# Tuning a nanobody against a Rhodococcus DUF3263 protein

The target is a DUF3263 domain-containing protein from an unclassified Rhodococcus, and the sequence here may be just one domain of it. The binder is a nanobody of 119 residues.

Target sequence: MLLKSDRAILDFALKWLPWGGGSDEDIMVGFGLSAVQFYSRLQAFLDSGARPQDLNETNVVELYRLCNSHLAQVRRLRK

Starting nanobody: QVKLQESGGGLVQPGGSLRLSCASSVPLSSLKAMGWYRQAPGKQRELVAGISGRDTTVYADSVKGRFTISRDDAKNTVFLQMNSLTTEDTAVYYCNALRRSGALIPQYWGQGTQVTVSS

The predicted pose of the binder on its target:
Amino acid sequence: MLLKSDRAILDFALKWLPWGGGSDEDIMVGFGLSAVQFYSRLQAFLDSGARPQDLNETNVVELYRLCNSHLAQVRRLRK
Amino acid sequence: QVKLQESGGGLVQPGGSLRLSCASSVPLSSLKAMGWYRQAPGKQRELVAGISGRDTTVYADSVKGRFTISRDDAKNTVFLQMNSLTTEDTAVYYCNALRRSGALIPQYWGQGTQVTVSS
């Protein structure tokens, strides 16, 4: 079962995936989430194994790479 | 609503060039991004080139150095110059625009223009 908020997060991520992800500002405006919160939630959704019909394995791989890139960048900047 | 009209597609020999145009019904400055996608038969639609309001451009690896995206704000038009075409570039090319509407950023699509690269 796909929650409405998970659907919206997935749709946003897929839309911006070819661009390297949406901006932190657009994420905050659209979801009220920091980048960390957004990508952590997207990663948790992917980890749940849920695969809506429009989510193929190529996109899953690329979405994981997107999450890892943005979450790893945050970890590198922490002190 | 944003309406997009593509033009400039056609048949061209390998090594040739085409210039695609996409006219927007709204000022380009009101858009967060515009770009060109393409879809070949049996393949997924892929981003070919994109431009954002900061003059930031992105290109698919397969077209870097051969394709150039540009914009003319006075004409509300985005262009894709396609040089050194190969048969692998054969596809329907779609114009795409992203515009913020409140909390959402809906997408708008043109009807597509066919590009065929064939001897």

The site is mostly helical, with some loop. It includes the target's aromatic F12, W16 and W19, charged K15 and D26, and P18, V29 and G30. Numbering runs sequentially along each chain, without an antibody scheme.

Every structure and binding outcome here is a model's prediction, and none is measured. Each round applies substitutions to the best nanobody so far, the incumbent, and is judged against it.

## CDR3 and the target's tryptophans

Q: Does G50Y/I51L/A103Y/I105L reduce predicted binding?

A: Yes, sharply. In the starting design, binder I105 rests against target W16 and D26 and makes a backbone hydrogen bond to target K15. Binder G50 and I51 graze target W19, while A103 grazes target V29 and G30. The variant has no reliable docking, perhaps because two tyrosines cannot fit where such small residues sat.

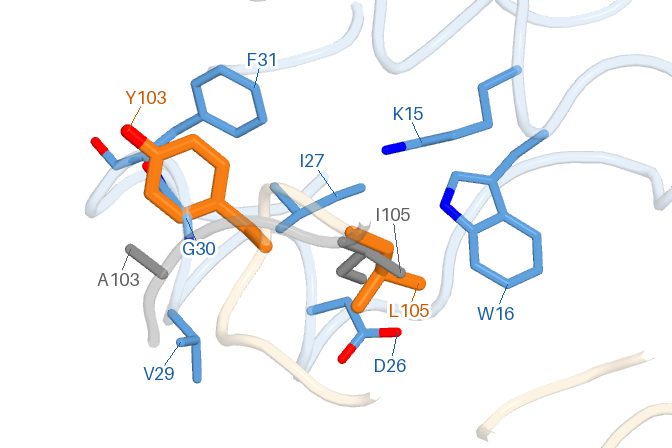
I105L and A103Y overlaid on the earlier pose near target K15, W16, D26 and V29, with old side chains gray, new ones orange and target residues blue. Throughout, dashed lines are the polar contacts of just the one model drawn; the description keeps to bonds found in a majority of the models.

Q: If L98D/I105F were the only difference from the incumbent, would binding stay the same?

A: No, it is predicted to fall steeply. Binder L98 lies against target K15 and W16, and I105 shares that tryptophan. Aspartate puts a charge in a greasy spot while phenylalanine adds bulk nearby. Either could explain why the complex no longer settles.

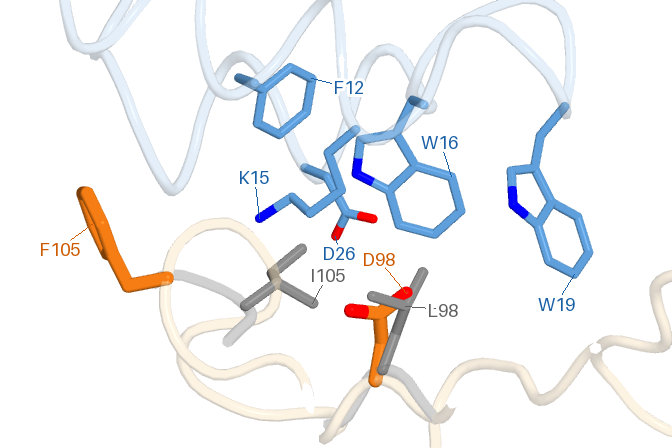
I105F and L98D overlaid on the earlier pose, with target F12, K15, W16 and D26.

Q: What does A33Y/Q107W do to binding?

A: It greatly weakens predicted binding. Binder A33 in CDR1 sits against target W19, and Q107 in CDR3 against target K15. Large rings may crowd these existing contacts, and the model cannot place the variant with confidence.

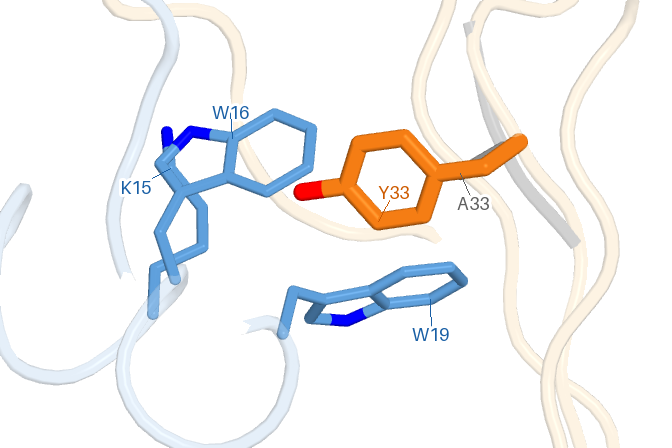
A33Y overlaid on the earlier pose, beside target K15, W16 and W19.

Q: What's K32R/V58Q/L98N/R100K likely to do to binding?

A: Likely diminish it. Binder K32 and R100 both form salt bridges with target D26, and both substitutions keep the positive charge. Binder V58 and L98, which cover target W19 and W16 respectively, become polar amides. Lost hydrophobic contact is a plausible cause, but no dependable pose remains to check.

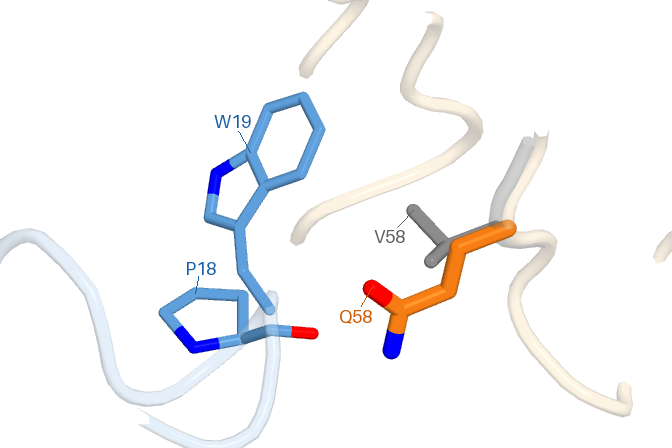
V58Q overlaid on the earlier pose, beside target P18 and W19.

## Around the target's K15 and D26

Q: How does L98D/Q107D alter the interaction?

A: The predicted interaction is greatly diminished. Both binder positions touch target K15, so acids might seem natural partners, yet no convincing complex forms. L98 also covers target W16, and aspartate is probably a poor replacement against that ring.

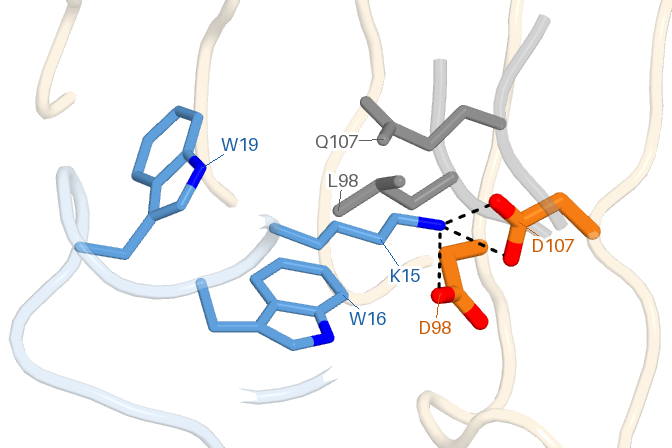
L98D and Q107D with target K15, W16 and W19.

Q: Does A33I/G50M/G102I/Q107W reduce predicted binding?

A: Yes, heavily. All four side chains grow: binder 33 and 50 by target W19, 102 at the edge of target V29, and 107 against target K15. The docking becomes uncertain. Crowding may be responsible, as may the loss of two flexible glycines.

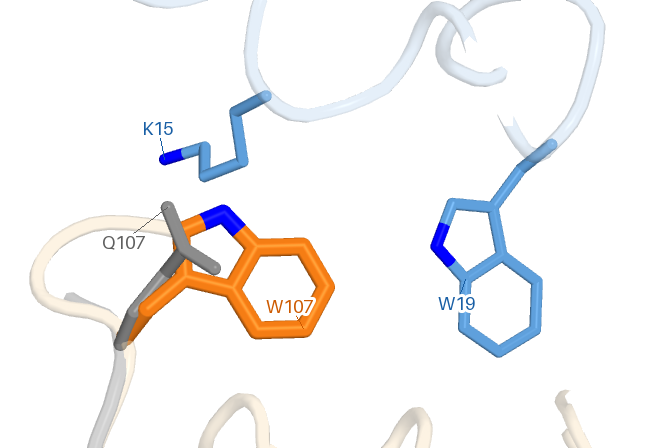
Q107W overlaid on the earlier pose, near target K15 and W19.

Q: With L98F/Q107T as the only difference, would binding stay the same?

A: No, the model expects a large drop. Binder 98 stays hydrophobic beside target K15 and W16, and 107 gets shorter beside that same lysine, yet no clear pose emerges. Leucine's shape may matter as well as its greasiness, though threonine could share the blame.

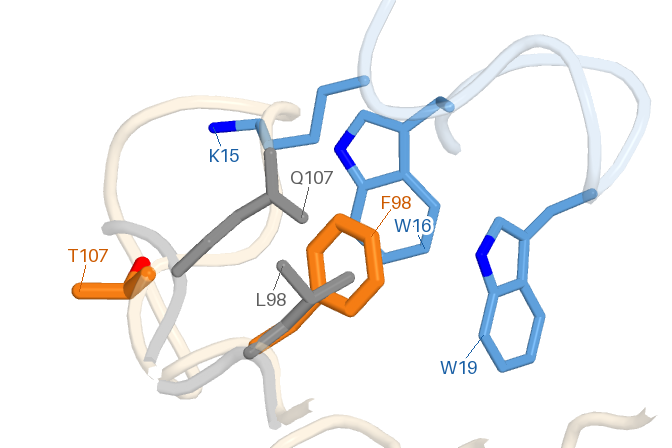
L98F and Q107T overlaid on the earlier pose, with target K15, W16 and W19.

Q: What does K32I/L104S do to binding?

A: It severely weakens predicted binding, leaving no trustworthy pose. Isoleucine cannot make binder K32's salt bridge to target D26. Binder L104 has no steady target contact, so the lost charge is the likelier cause, although serine could alter the CDR3 loop's shape.

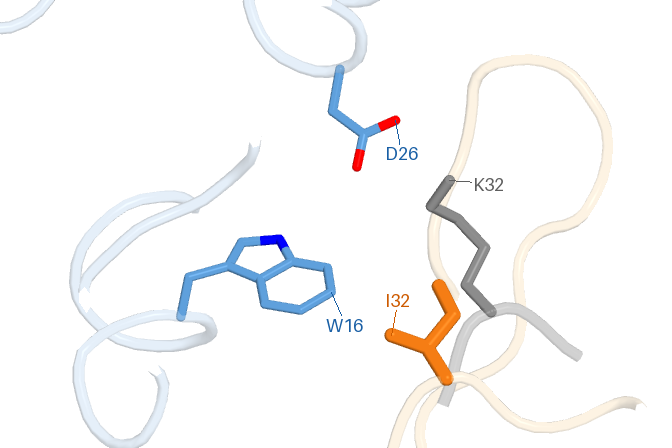
K32I with target W16 and D26.

Q: What's I51M/V58F/R100K/G102E likely to do to binding?

A: Likely diminish it a great deal. Binder I51 and V58 border target W19, while R100 and G102 border target V29. Lysine offers target D26 fewer hydrogen bonds than arginine, and the new glutamate might repel that aspartate. With the docking unresolved, these remain guesses.

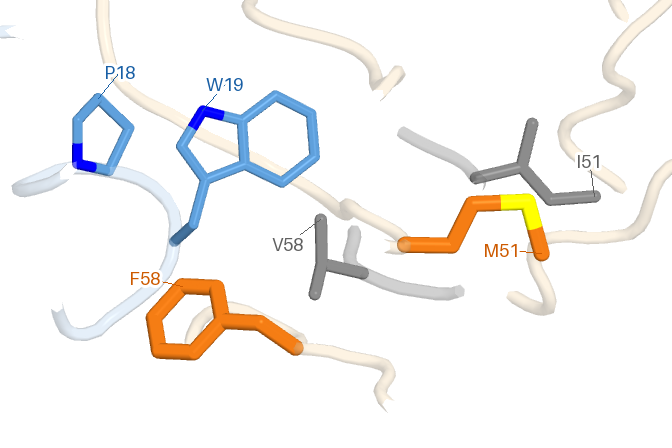
V58F and I51M with target P18 and W19.

## CDR1, CDR2 and the W19 patch

Q: How does M34R/A103V alter the interaction?

A: The predicted interaction is greatly enhanced, and this variant becomes the incumbent. Binder 34 only brushes target W19 before and after, and binder 103 does likewise with target V29 and G30. The gains appear elsewhere: binder K32 now leans on target W16, and framework Y37 hydrogen bonds to target W19. The nanobody may seat better, but the substituted residues' own contacts don't explain why.

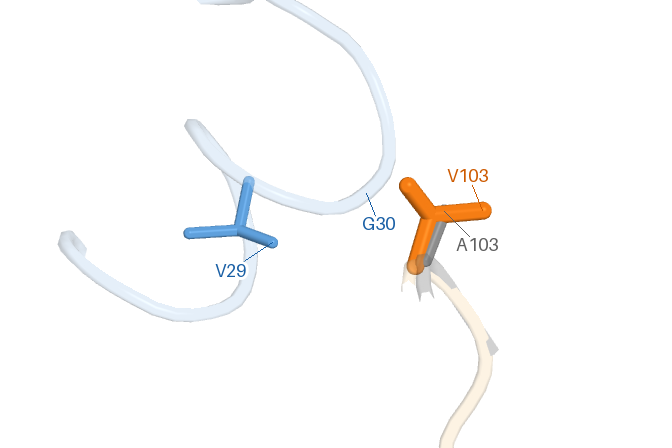
A103V beside target V29 and G30.

Q: Does K32R/I51F/S52K/V58K reduce predicted binding?

A: No, it increases it, and all four substitutions carry forward. Binder S52 rests only on target W19, whereas K52 lies against both W16 and W19 and hydrogen bonds to the backbone of target W19 and G21. Lysine suits such a spot, with a hydrocarbon stem for the rings and an amine for the backbone.

Binder R32 keeps the salt bridge to target D26, K58 still covers target W19, and F51 remains peripheral. Binder R100 also gains a hydrogen bond to target D26's backbone. K52 shows the clearest change, but it is never tested alone.

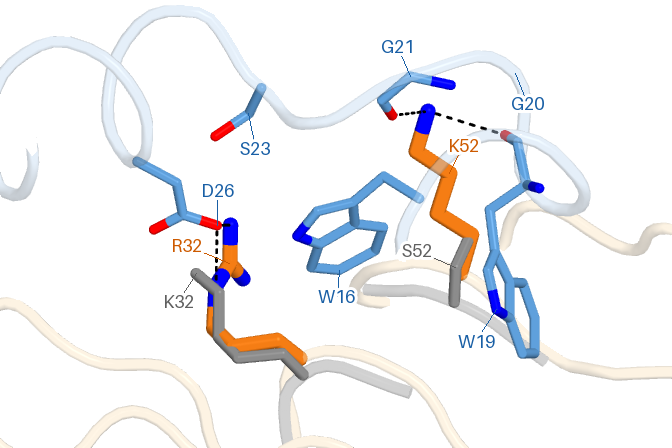
S52K and K32R with target W16, W19, G21 and D26.

Q: If only K58A/N96I/L98K changed, would binding stay the same?

A: No, it is predicted to plunge, with no stable placement. Alanine shortens the binder side chain covering target W19, a residue that binder N96 only skims. Lysine at 98 brings a positive charge next to target K15, where repulsion is plausible.

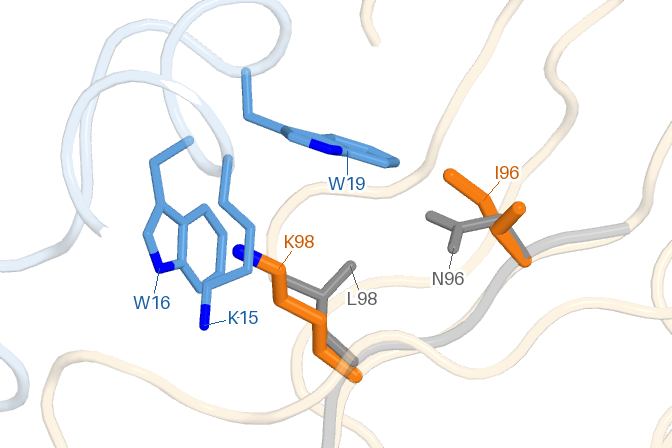
L98K and N96I overlaid on the earlier pose, with target K15, W16 and W19.

Q: What does R32N/G35M/L98F/L104F do to binding?

A: It weakens predicted binding drastically, and the pose becomes unreliable. Asparagine gives up binder R32's salt bridge to target D26. Methionine adds bulk near target W19, and phenylalanine again replaces the leucine against target K15 and W16. Binder L104 has no regular contact to lose. The causes cannot be separated.

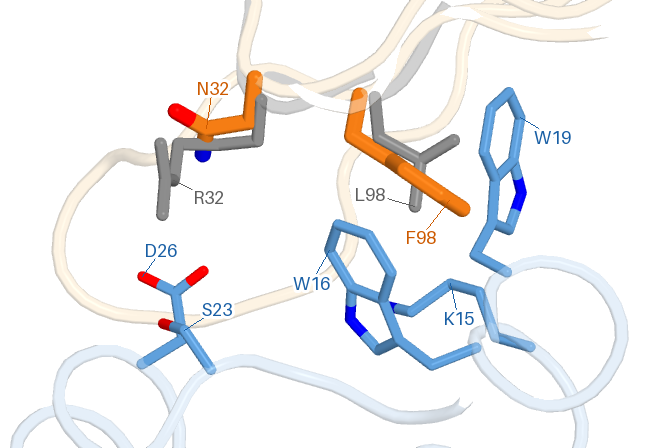
L98F and R32N overlaid on the earlier pose, with target K15, W16 and D26.

## CDR3 and the stretch from D26 to G30

Q: What's F51Y/R100Y likely to do to binding?

A: Likely diminish it greatly, although the variant still docks. Binder 51 stays marginal at target W19. Y100 keeps contact with target D26 and V29, but loses the salt bridge and trades a hydrogen bond to D26's backbone for one to G30's.

CDR3's other contacts shift too. Binder V103 gains target G30 and F31, I105 exchanges target D26 for F12, and Q107 leaves target K15. The new packing apparently cannot make up for the lost charge pair and contacts.

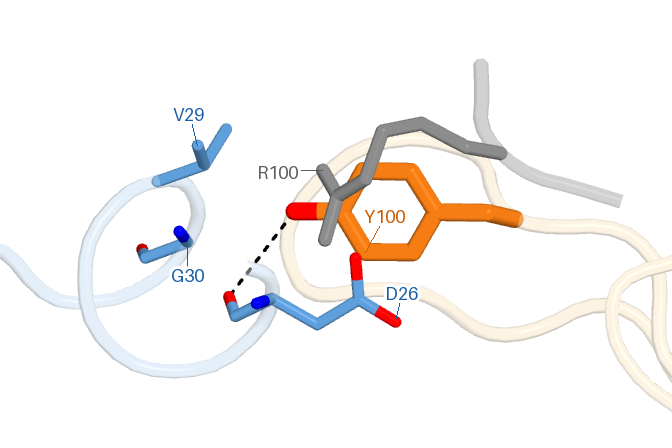
R100Y with target D26, V29 and G30.

Q: How does R32G/G50Y/R100K alter the interaction?

A: The predicted interaction is much diminished, with no credible pose. Both binder arginines that pair with target D26 change, one losing its side chain and the other becoming lysine. Tyrosine at 50 may also crowd target W19, as suspected in the first round.

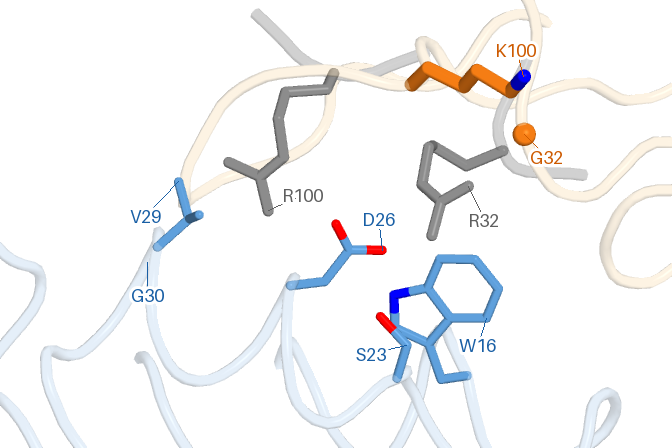
R100K and R32G overlaid on the earlier pose, with target W16, D26 and V29.

Q: Does S101V/I105M/P106E reduce predicted binding?

A: No, it increases it, making this the new incumbent. Binder M105 keeps isoleucine's contacts with target W16 and D26 and its backbone hydrogen bond to target K15, while also reaching target F12. A flexible, unbranched side chain may fit between these aromatics better.

Binder 101 still has no steady contact, and E106 only grazes target K15, as proline did. Binder R32 gains packing against target D26, while R100 loses its hydrogen bond to that residue's backbone. Methionine is a plausible contributor, but is not isolated.

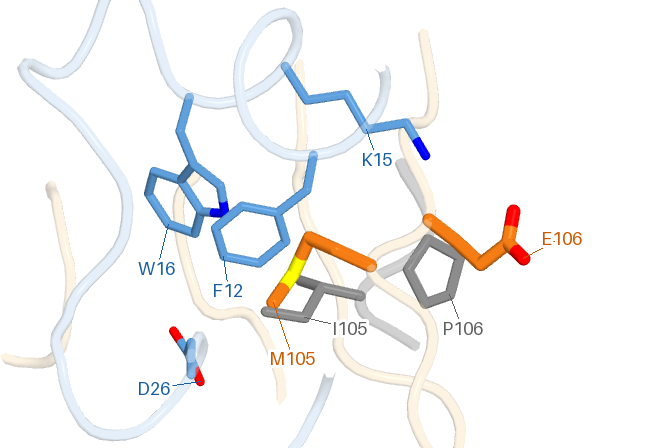
I105M and P106E with target F12, K15, W16 and D26.

Q: With R32E/G35V/R100N/V103S as the only difference, would binding stay the same?

A: No, it is expected to fall sharply, and the model finds no firm docking. Neither replacement for the binder's arginines can form a salt bridge with target D26, and glutamate probably repels it. Valine adds bulk near target W19, and serine replaces the valine now resting on target G30.

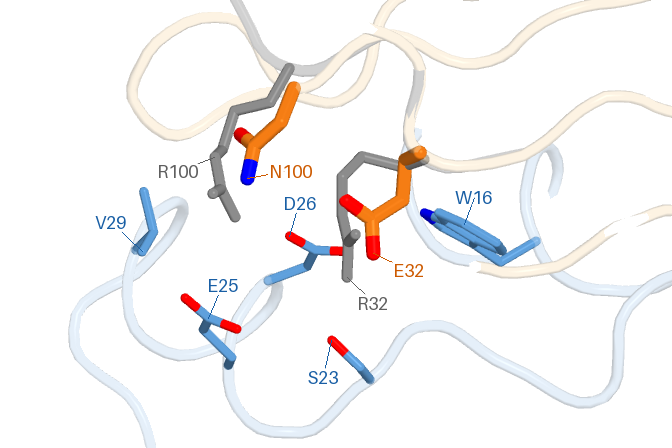
R32E and R100N overlaid on the earlier pose, with target W16, D26 and V29.

## What this target wants

The best design is the one from round 16. It carries K32R/M34R/I51F/S52K/V58K/S101V/A103V/I105M/P106E, has a confidently modelled interface, and is predicted to bind far better than the start.

Final nanobody: QVKLQESGGGLVQPGGSLRLSCASSVPLSSLRARGWYRQAPGKQRELVAGFKGRDTTKYADSVKGRFTISRDDAKNTVFLQMNSLTTEDTAVYYCNALRRVGVLMEQYWGQGTQVTVSS

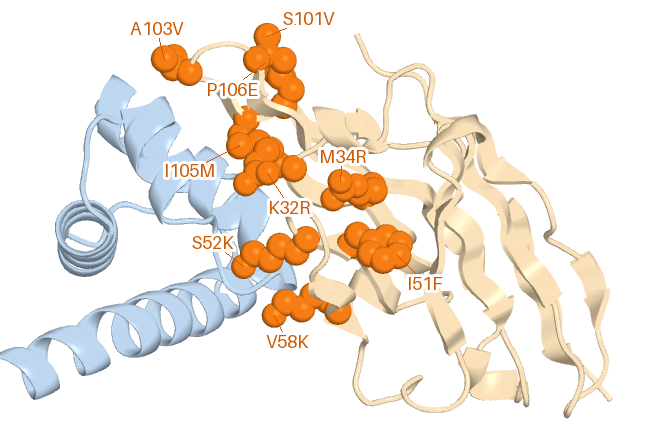
The final complex, with the target pale blue, the binder pale orange and side chains that differ from the start as orange spheres.

The predictions favor two positive charges facing target D26: arginine or lysine at binder 32, and arginine at 100. They also favor covering target W16 and W19. Binder A33 and K52 touch both rings, with K52 also bonding to the target backbone. K58 and framework L47 rest on W19, and Y37 hydrogen bonds to it.

In CDR3, the model prefers leucine at 98 against target K15 and W16, and a flexible methionine at 105 reaching target F12. Binder V103 sits on target G30, and Q107 on target K15.

The predictions argue against removing either positive charge, enlarging binder 33, 35 or 50, or replacing L98 or Q107. Every round changes several residues at once, so these preferences come from combinations and remain inferences for any single position.